The target is a cupin domain-containing protein from Microbispora, and the sequence used here may be just one domain of it.

Target: MTANAPTLTRTRLADIAHALATSPDEWIQRVRLSTDGRWYERLHSDDDHEIWLISWLPGQSTGFHDHGGSRGAFAVALGTLREHDVTVERDLHAGDAREFGPDYVHEVRNVSTAPAVSVHVYSPPLSTMSRYDLTDGRLTKVAEEGAEQW

Starting design, a 74-residue minibinder: QSLSPKEAAAIEKMFSPDVAKVFKELIEYGDKGDKKGQIKAIEEFIEKHKDSKDPEDRFALRFLKAMKEFLEAQ

The predicted pose of the binder on its target:
């Protein structure tokens, strides 16, 4: 049994995401696009958090998912993303950031007609992620992934 | 969804004029449903900058080539 990993606050996660998203020299040489689904790459990982860079062609989406008990934040670096939880939608533009608690379930999608880039931060680093379908107003778990799959 | 002044300002702050211009045009043509306009804007940027060594131009070229492929597959 491992001890509980240290964690960062939601505010700190949002600050990290926003700072990287608004500093293009930190990501422009790394970022790619993929027609086979979102492109993503881990920029950083240590005991208390990890950071992912993600790109999105129009229409690309995460589907509904959780974060395995980790807190999270993300910030839009380029373009526009729509965040949808079970009850609320919001559009996020370059420079906007969101943070959320360990039980949050959402879907993120590029609903625009141009590419998007975002920076995502999790604390502790992601260990699992469950995926959900929304049917008749209810989330139904349909898959679970472990960190070894990323 | 039309390009807002805030979105335009963010793109302009982040990128050089030519890179900012083409990303703004993608949104503007896309909001009108003008795929041909999007492709033409991409092709003009590629032709003008294809031999550039500037890291920002290299980034834009990679993204725009992938975006053109996506648009052509629609």
């Amino acid at each position: 049994m491992t001890a509980n990993a240290p964690t960062l606050t939601r505010t700190r996660l949002a600050d990290i995401a926003h700072a990287l998203a608004t500093s293009p020299d930190e990501w422009i040489q790394r970022v790619r696009l993929s027609t086979d689904g979102r492109w993503y790459e881990r920029l950083h990982s240590d005991d208390d958090h990890e950071i992912w860079l993600i790109s999105w062609l129009p229409g690309q989406s995460t589907g509904f998912h959780d974060h395995g008990g980790s807190r999270g934040a993300f910030a839009v670096a380029l373009g526009t993303l729509r965040e949808h939880d079970v009850t609320v939608e919001r559009d996020l533009h370059a420079g906007d950031a969101r943070e959320f608690g360990p039980d949050y379930v959402h879907e993120v999608r590029n609903v625009s007609t141009a590419p998007a880039v975002s920076v995502h931060v999790y604390s502790p680093p992601l260990s699992t992620m469950s995926r959900y379908d929304l049917t008749d107003g209810r989330l139904t778990k349909v898959a679970e992934e472990g960190a070894e799959q990323w | 969804q039309s390009l807002s002044p805030k979105e335009a300002a963010a793109i302009e702050k982040m990128f050089s004029p030519d890179v900012a211009k083409v990303f703004k045009e993608l949104i503007e043509y896309g909001d009108k449903g003008d795929k041909k306009g999007q492709i033409k804007a991409i092709e003009e940027f590629i032709e003008k900058h294809k031999d550039s060594k500037d890291p920002e131009d290299r980034f834009a070229l990679r993204f725009l080539k992938a975006m053109k492929e996506f648009l052509e597959a629609q």

The site on the target combines a helical stretch and its following loop, from Ala21 to Thr35, with nearby strands and loops bearing Leu57, Pro58, Leu78 and Pro115. The binder starts with its fourth helix across this largely nonpolar surface and its first helix reaching the target's Thr80, His93 and Asp96. Every structure and every effect on binding described here comes from computation, not measurement.

## Round 1: Ile27→Val and Phe59→Ile

Together, Ile27→Val and Phe59→Ile are expected to hurt badly. Binder position 27 only grazes the target either way. Phe59, in helix 4, lies against the target's Trp27, Ile28 and Val31, whereas isoleucine reaches Ile28 and Gln29. The binder's Arg62 also loses its hydrogen bond to the target's Ile28 backbone. Losing the ring is the likelier cause, though this pair cannot establish that.

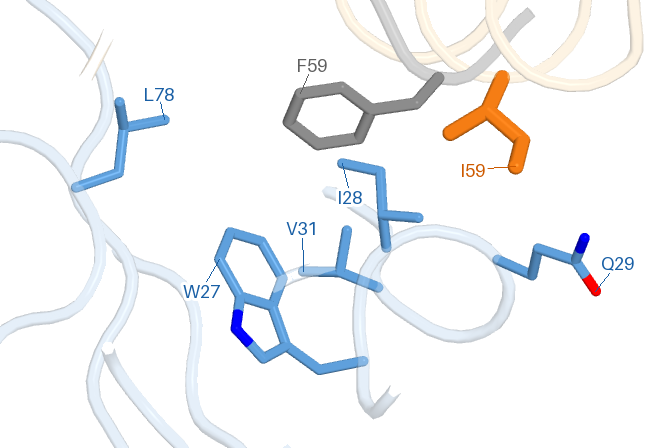
Phe59→Ile near target Trp27, Ile28 and Val31, with the old side chain gray, the new one orange and target residues blue. Only one of the repeated predictions is pictured each time, with dashes for its possible hydrogen bonds; the text goes by what most predictions agree on, which may be fewer bonds.

## Round 2: Met14→Asn

With Met14→Asn, the modelled interaction gets much stronger, and this becomes the best design so far. Methionine, in helix 1, touches the target's Pro24 and Trp27; the smaller, polar asparagine keeps only Pro24. The binder's Glu7 also drops a hydrogen bond to target His93. These losses do not explain the gain.

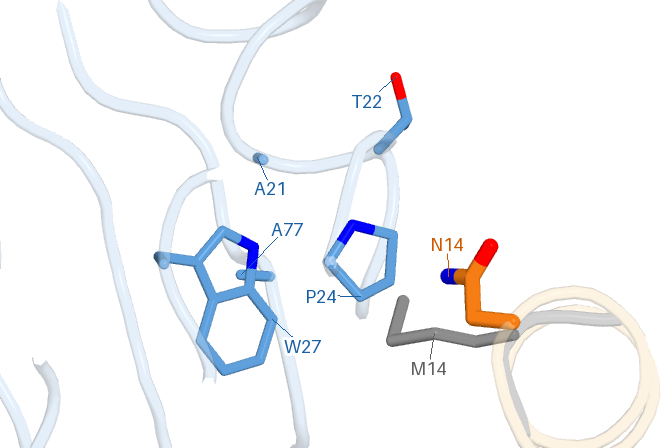
Met14→Asn beside target Pro24 and Trp27.

## Round 3: Ala10→Phe and Gln38→His

Combining Ala10→Phe with Gln38→His makes the modelled interaction much weaker. Alanine in helix 1 hardly reaches the target's Ala94, while phenylalanine rests on Thr22, Ala77 and Ala94. In helix 3, histidine fails to keep glutamine's hydrogen bond to the target's Thr113 backbone. That loss may outweigh the new packing, but either mutation could be responsible.

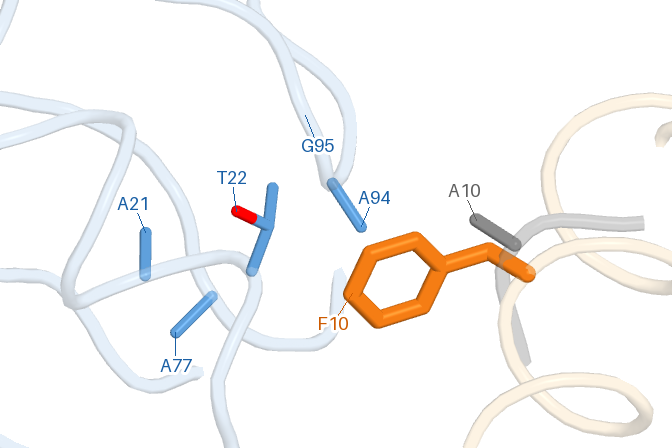
Ala10→Phe among target Thr22, Ala77 and Ala94.

## Round 4: Leu26→Met and Pro55→Glu

Leu26→Met and Pro55→Glu are expected to hurt considerably. Methionine in helix 2 settles on the target's Ala114 and Pro115, which leucine only skims. Glutamate keeps proline's contact with target Gln29 and adds a hydrogen bond to it. Both mutations add contact, so the cause is not evident from the interface.

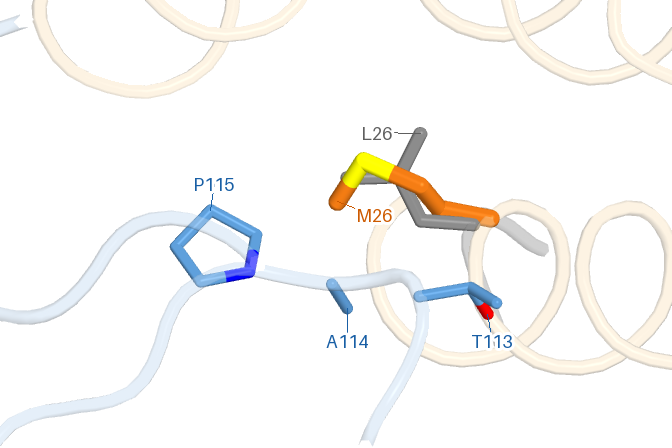
Leu26→Met next to target Thr113, Ala114 and Pro115.

## Round 5: Pro55→Met

The modelled interaction gets weaker with Pro55→Met. Both residues lean on the target's Gln29, and the binder's Glu7 even regains its hydrogen bond to target His93. Proline may matter for its rigid backbone at the start of helix 4, something neither methionine nor glutamate supplies.

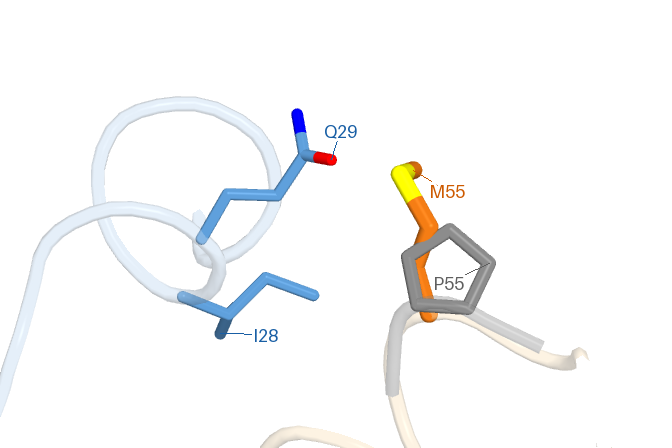
Pro55→Met by target Ile28 and Gln29.

## Round 6: Phe70→Arg

Phe70→Arg is expected to hurt a great deal. The ring, late in helix 4, covers the target's Leu57 and Pro58. Arginine still touches Leu57 and hydrogen-bonds to the Pro58 backbone, but a flexible, charged chain probably suits this greasy patch poorly.

Elsewhere, the binder's Phe23 and Phe59 gain some packing, while its Gln38 loses the bond to target Thr113 and its Phe63 leaves target Val31 and Arg32.

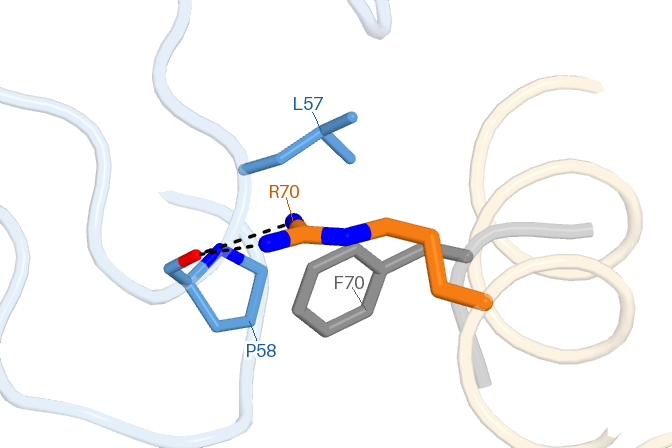
Phe70→Arg at target Leu57 and Pro58.

## Round 7: Ala10→Gly and Phe59→Met

Making Ala10→Gly and Phe59→Met at once leaves the modelled interaction far weaker. Glycine, like alanine, scarcely meets the target's Ala94, and it tends to loosen a helix. Methionine keeps target Ile28, which the binder's Glu56 now also touches, but gives up Trp27 and Val31. Either mutation could contribute, though once again less of this patch is covered without the ring.

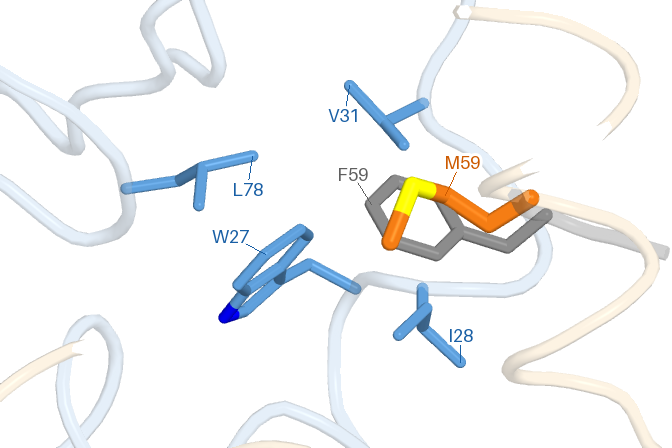
Phe59→Met facing target Trp27, Ile28 and Val31.

## Round 8: Arg62→Gln

Arg62→Gln is expected to hurt substantially. From helix 4, arginine hydrogen-bonds to the backbone of the target's Ile28 and Val31 and lies along its Arg32. Glutamine retains only the Val31 bond. Removing a positive charge near Arg32 might look attractive, but arginine's reach and multiple hydrogen-bond donors seem to be worth more than any repulsion costs.

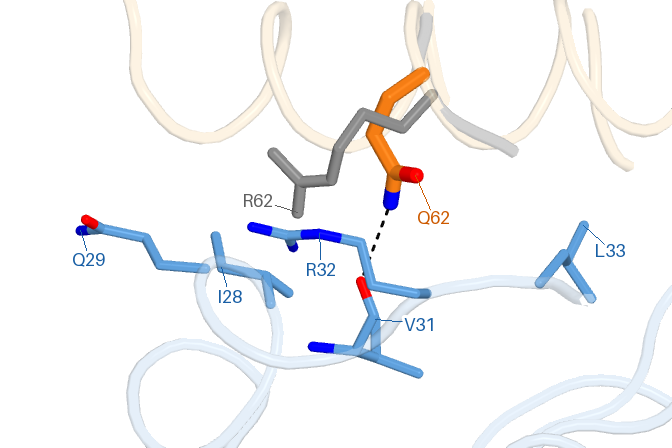
Arg62→Gln alongside target Ile28, Val31 and Arg32.

## Round 9: Glu7→Val and Met67→Leu

The pair Glu7→Val and Met67→Leu sharply weakens the modelled interaction. Valine trades glutamate's hydrogen bond to the target's Thr80 for packing on His93. Leucine, in helix 4, touches target Pro58 and Pro115 just as methionine does. The binder's Phe70 slips off target Leu57, while its Gln38 gains a hydrogen bond to Thr113. The two mutations cannot be separated here.

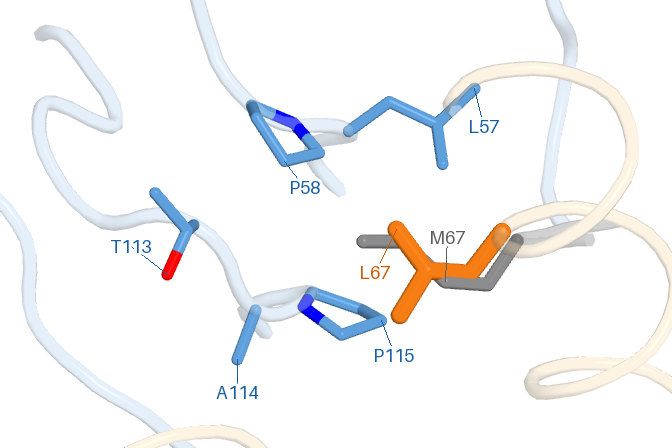
Met67→Leu near target Pro58 and Pro115.

## Round 10: Arg62→Tyr and Ala66→Glu

Arg62→Tyr with Ala66→Glu is expected to do considerable harm. Tyrosine stays against the target's Arg32 and bonds to the Leu33 backbone, but arginine's bonds to Ile28 and Val31 disappear, as does contact between binder Phe63 and target Arg32. Glutamate touches target Leu33 as alanine does, placing a charge on a nonpolar side chain. Both changes are plausible liabilities.

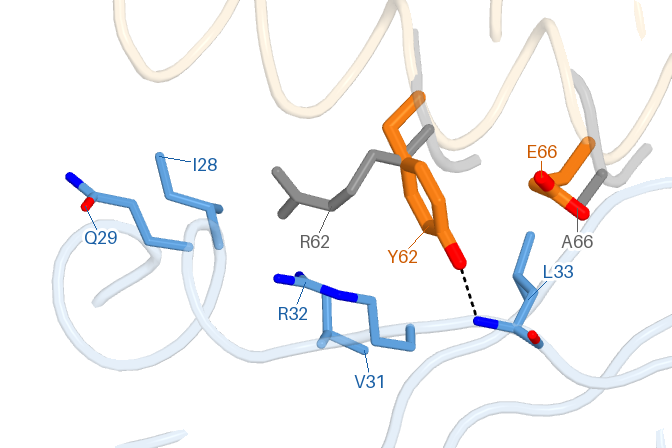
Arg62→Tyr and Ala66→Glu beside target Ile28, Val31, Arg32 and Leu33.

## Round 11: Gln1→Met and Ala10→Tyr

Gln1→Met and Ala10→Tyr are expected to help, and both join Asn14 in the best design so far. The terminal glutamine has no lasting contact, whereas methionine rests on the target's Thr80 and Asp91. Tyrosine packs against target Thr22, Ala77 and Ala94, as phenylalanine does in round 3, and also hydrogen-bonds to the backbone of Ala21 and Ala77.

A ring tipped with a hydroxyl seems well matched to this spot, although neither mutation is tested alone.

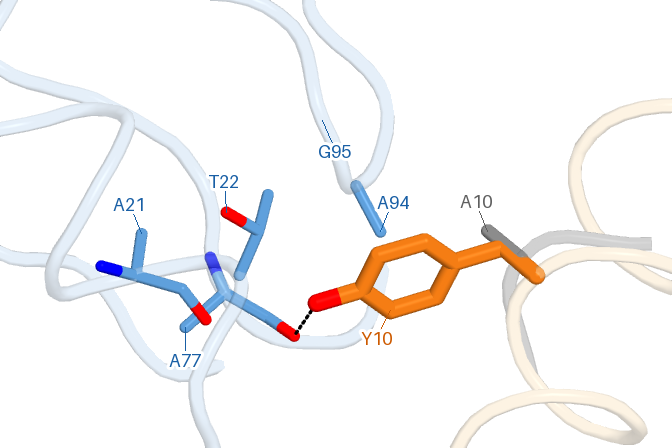
Ala10→Tyr among target Ala21, Thr22, Ala77 and Ala94.

## Round 12: Phe70→Tyr

Phe70→Tyr leaves the modelled interaction about the same, so phenylalanine stays. Both rings cover the target's Leu57 and Pro58, and the hydroxyl finds no hydrogen bond on the target. Alongside the arginine result, this suggests that the flat aromatic face is what counts.

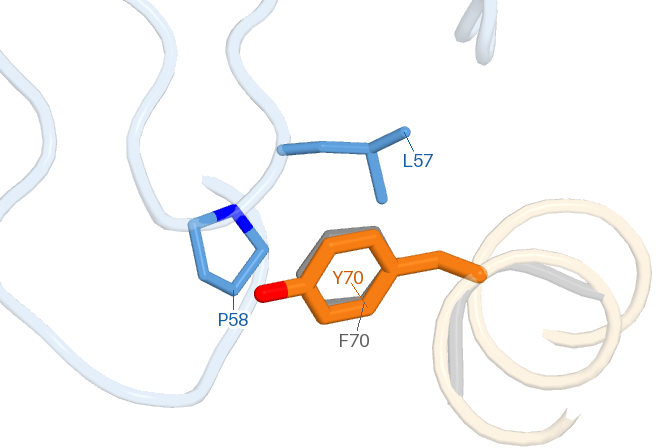
Phe70→Tyr at target Leu57 and Pro58.

## Round 13: Phe23→Leu

Phe23→Leu is expected to hurt. Either residue reaches the target's Leu78 from helix 2, but with leucine the binder's Phe15 loses Leu78 and its Arg62 loses the bond to target Val31. A new hydrogen bond from the binder's Gly30 backbone to target Thr113 evidently does not compensate. The larger ring may help hold neighboring side chains in place.

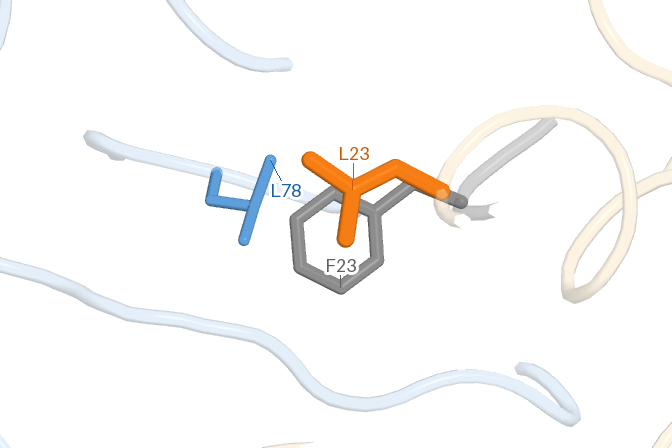
Phe23→Leu against target Leu78.

## Round 14: Met67→Tyr

After Met67→Tyr, the modelled interaction is far weaker. Tyrosine keeps the target's Pro58 and Pro115, adds Leu57 and Ala114, and hydrogen-bonds to the backbone of Thr113, which binder Gly30 now also bonds to.

Further back along helix 4, however, the binder's Pro55 loses target Gln29, Arg62 loses its Val31 bond, and Phe63 loses Arg32. The bulky ring may be nudging the helix out of position.

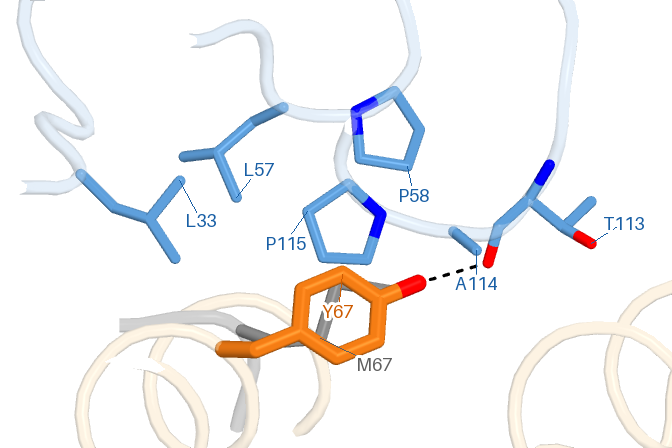
Met67→Tyr near target Leu57, Pro58, Thr113, Ala114 and Pro115.

## Round 15: Met67→Tyr and Phe70→Tyr

Pairing Met67→Tyr with Phe70→Tyr is expected to hurt severely. Tyr67 makes the same contacts as in round 14, and Tyr70 keeps the target's Leu57 and Pro58. The binder's Pro55 and Phe63 again lose target Gln29 and Arg32, and its Tyr10 drops the bond to target Ala77. Since Tyr70 alone changes little, Tyr67 is the likely cause.

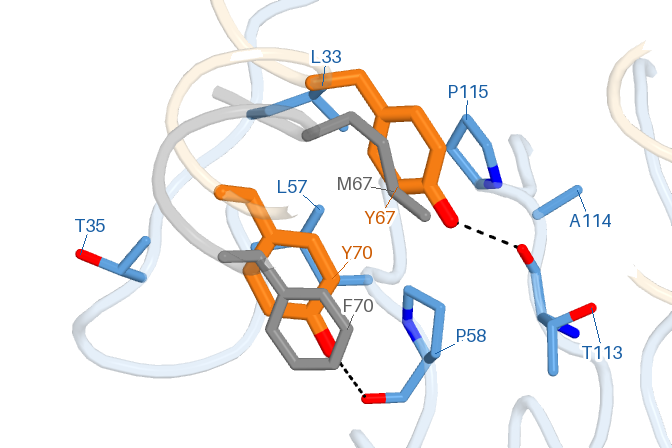
Met67→Tyr and Phe70→Tyr around target Leu57, Pro58 and Pro115.

## Round 16: Phe59→Ile

On its own, Phe59→Ile makes the modelled interaction much weaker. Phenylalanine spans the target's Trp27, Ile28 and Val31, but the isoleucine variant cannot be placed reliably, so its contacts are uncertain. The result supports the suspicion from round 1 that a short, branched side chain cannot stand in for this ring.

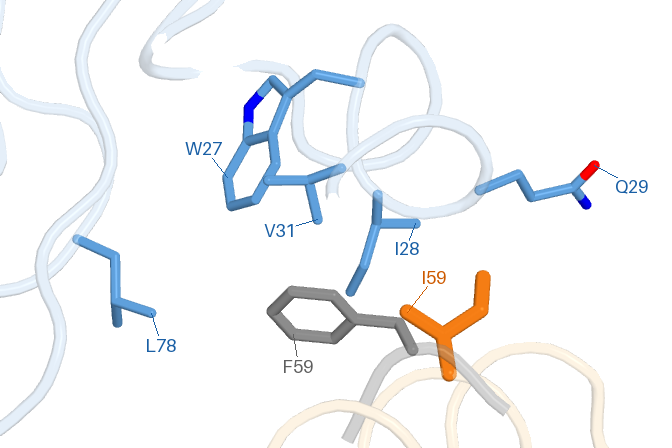
Phe59→Ile near target Trp27, Ile28 and Val31.

## Round 17: Met67→Leu

Met67→Leu alone is expected to hurt markedly. Leucine still meets the target's Pro58 and Pro115, and the only loss is the binder's Glu69 leaving target Thr35, which hardly explains so large an effect. Perhaps slender, flexible methionine fits between the prolines in a way that neither branched leucine nor bulky tyrosine can.

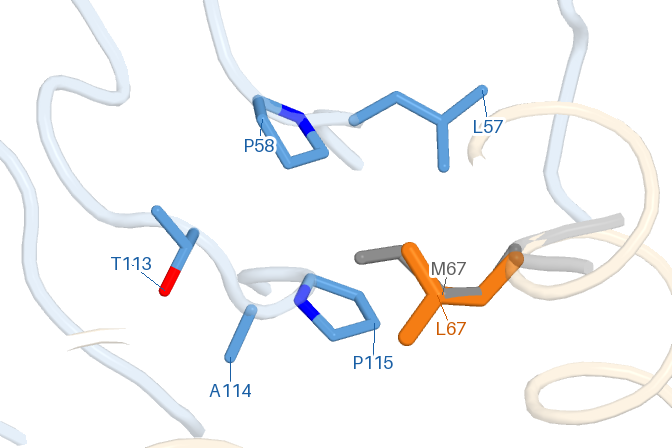
Met67→Leu by target Pro58 and Pro115.

## Round 18: Glu69→Val

Glu69→Val is expected to make little difference and is not carried forward. Glutamate, near the end of helix 4, rests on the target's Thr35, which valine only brushes. That contact appears dispensable, so its loss is an unlikely explanation for round 17.

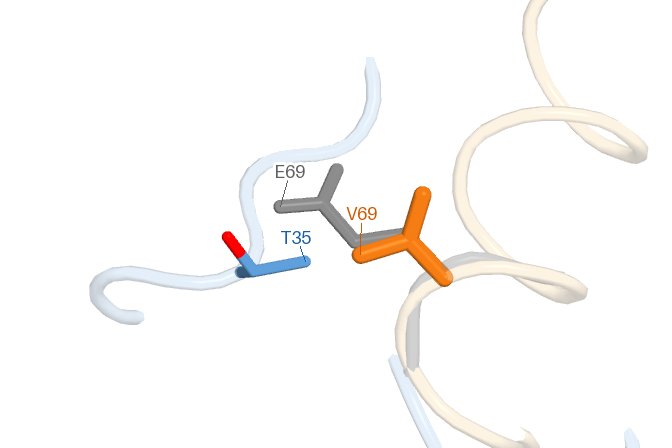
Glu69→Val next to target Thr35.

## Round 19: Glu7→Met and Met67→Tyr

With Glu7→Met and Met67→Tyr, the modelled interaction weakens greatly. Methionine packs on the target's His93, which glutamate now only skims. Tyr67 makes its earlier contacts and adds target Leu33, yet the binder's Arg62 loses its Val31 bond, Phe63 loses Arg32, and Glu69 loses Thr35. This resembles Tyr67 alone, and whatever Met7 contributes does not rescue it.

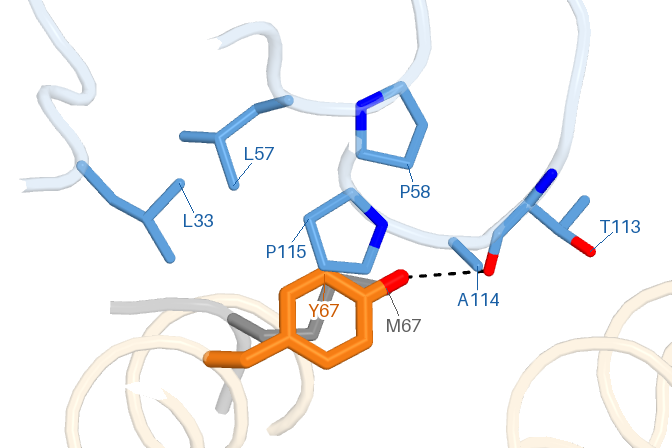
Met67→Tyr among target Leu33, Leu57, Pro58, Thr113, Ala114 and Pro115.

## What the target wants from a binder

The best design overall comes from round 11 and carries Gln1→Met, Ala10→Tyr and Met14→Asn. Its interface is confidently modelled, and it is predicted to bind much better than the starting design.

Final design: MSLSPKEAAYIEKNFSPDVAKVFKELIEYGDKGDKKGQIKAIEEFIEKHKDSKDPEDRFALRFLKAMKEFLEAQ

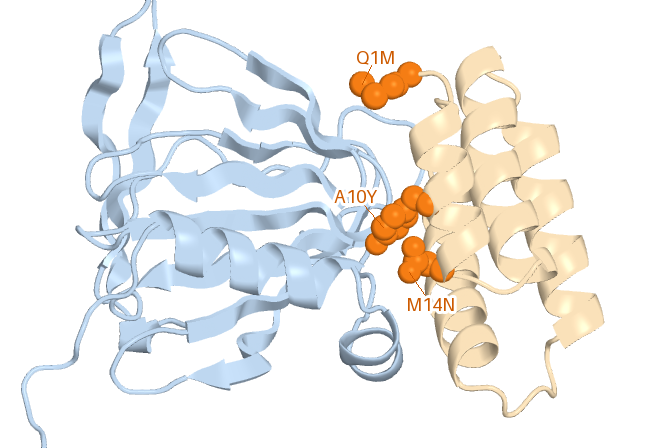
The final complex, with the target pale blue, the binder pale orange and the side chains that differ from the start as orange spheres.

The predictions favor keeping the binder's helix 4 as the core of the interface. That means phenylalanine at 59 over the target's Trp27, Ile28 and Val31, arginine at 62 bonding to the target backbone, methionine at 67 against target Pro58 and Pro115, and phenylalanine or tyrosine at 70 over target Leu57 and Pro58. The binder's Phe63 touches a broad patch including target Leu33, Leu78 and Val117, but is never varied. Proline at 55 and phenylalanine at 23 are preferred to the replacements tried, while position 69 looks tolerant.

Toward the binder's N-terminus, the predictions favor asparagine over methionine at 14, for reasons the contacts leave open, and Met1 together with Tyr10, which adds packing and hydrogen bonds to the target backbone.

They argue against swapping the rings at binder positions 23 and 59 for aliphatic side chains, shortening Arg62, putting arginine at 70, or using leucine or tyrosine at 67. Extra contacts at one position are no guarantee of stronger predicted binding, especially when they cost contacts elsewhere along helix 4.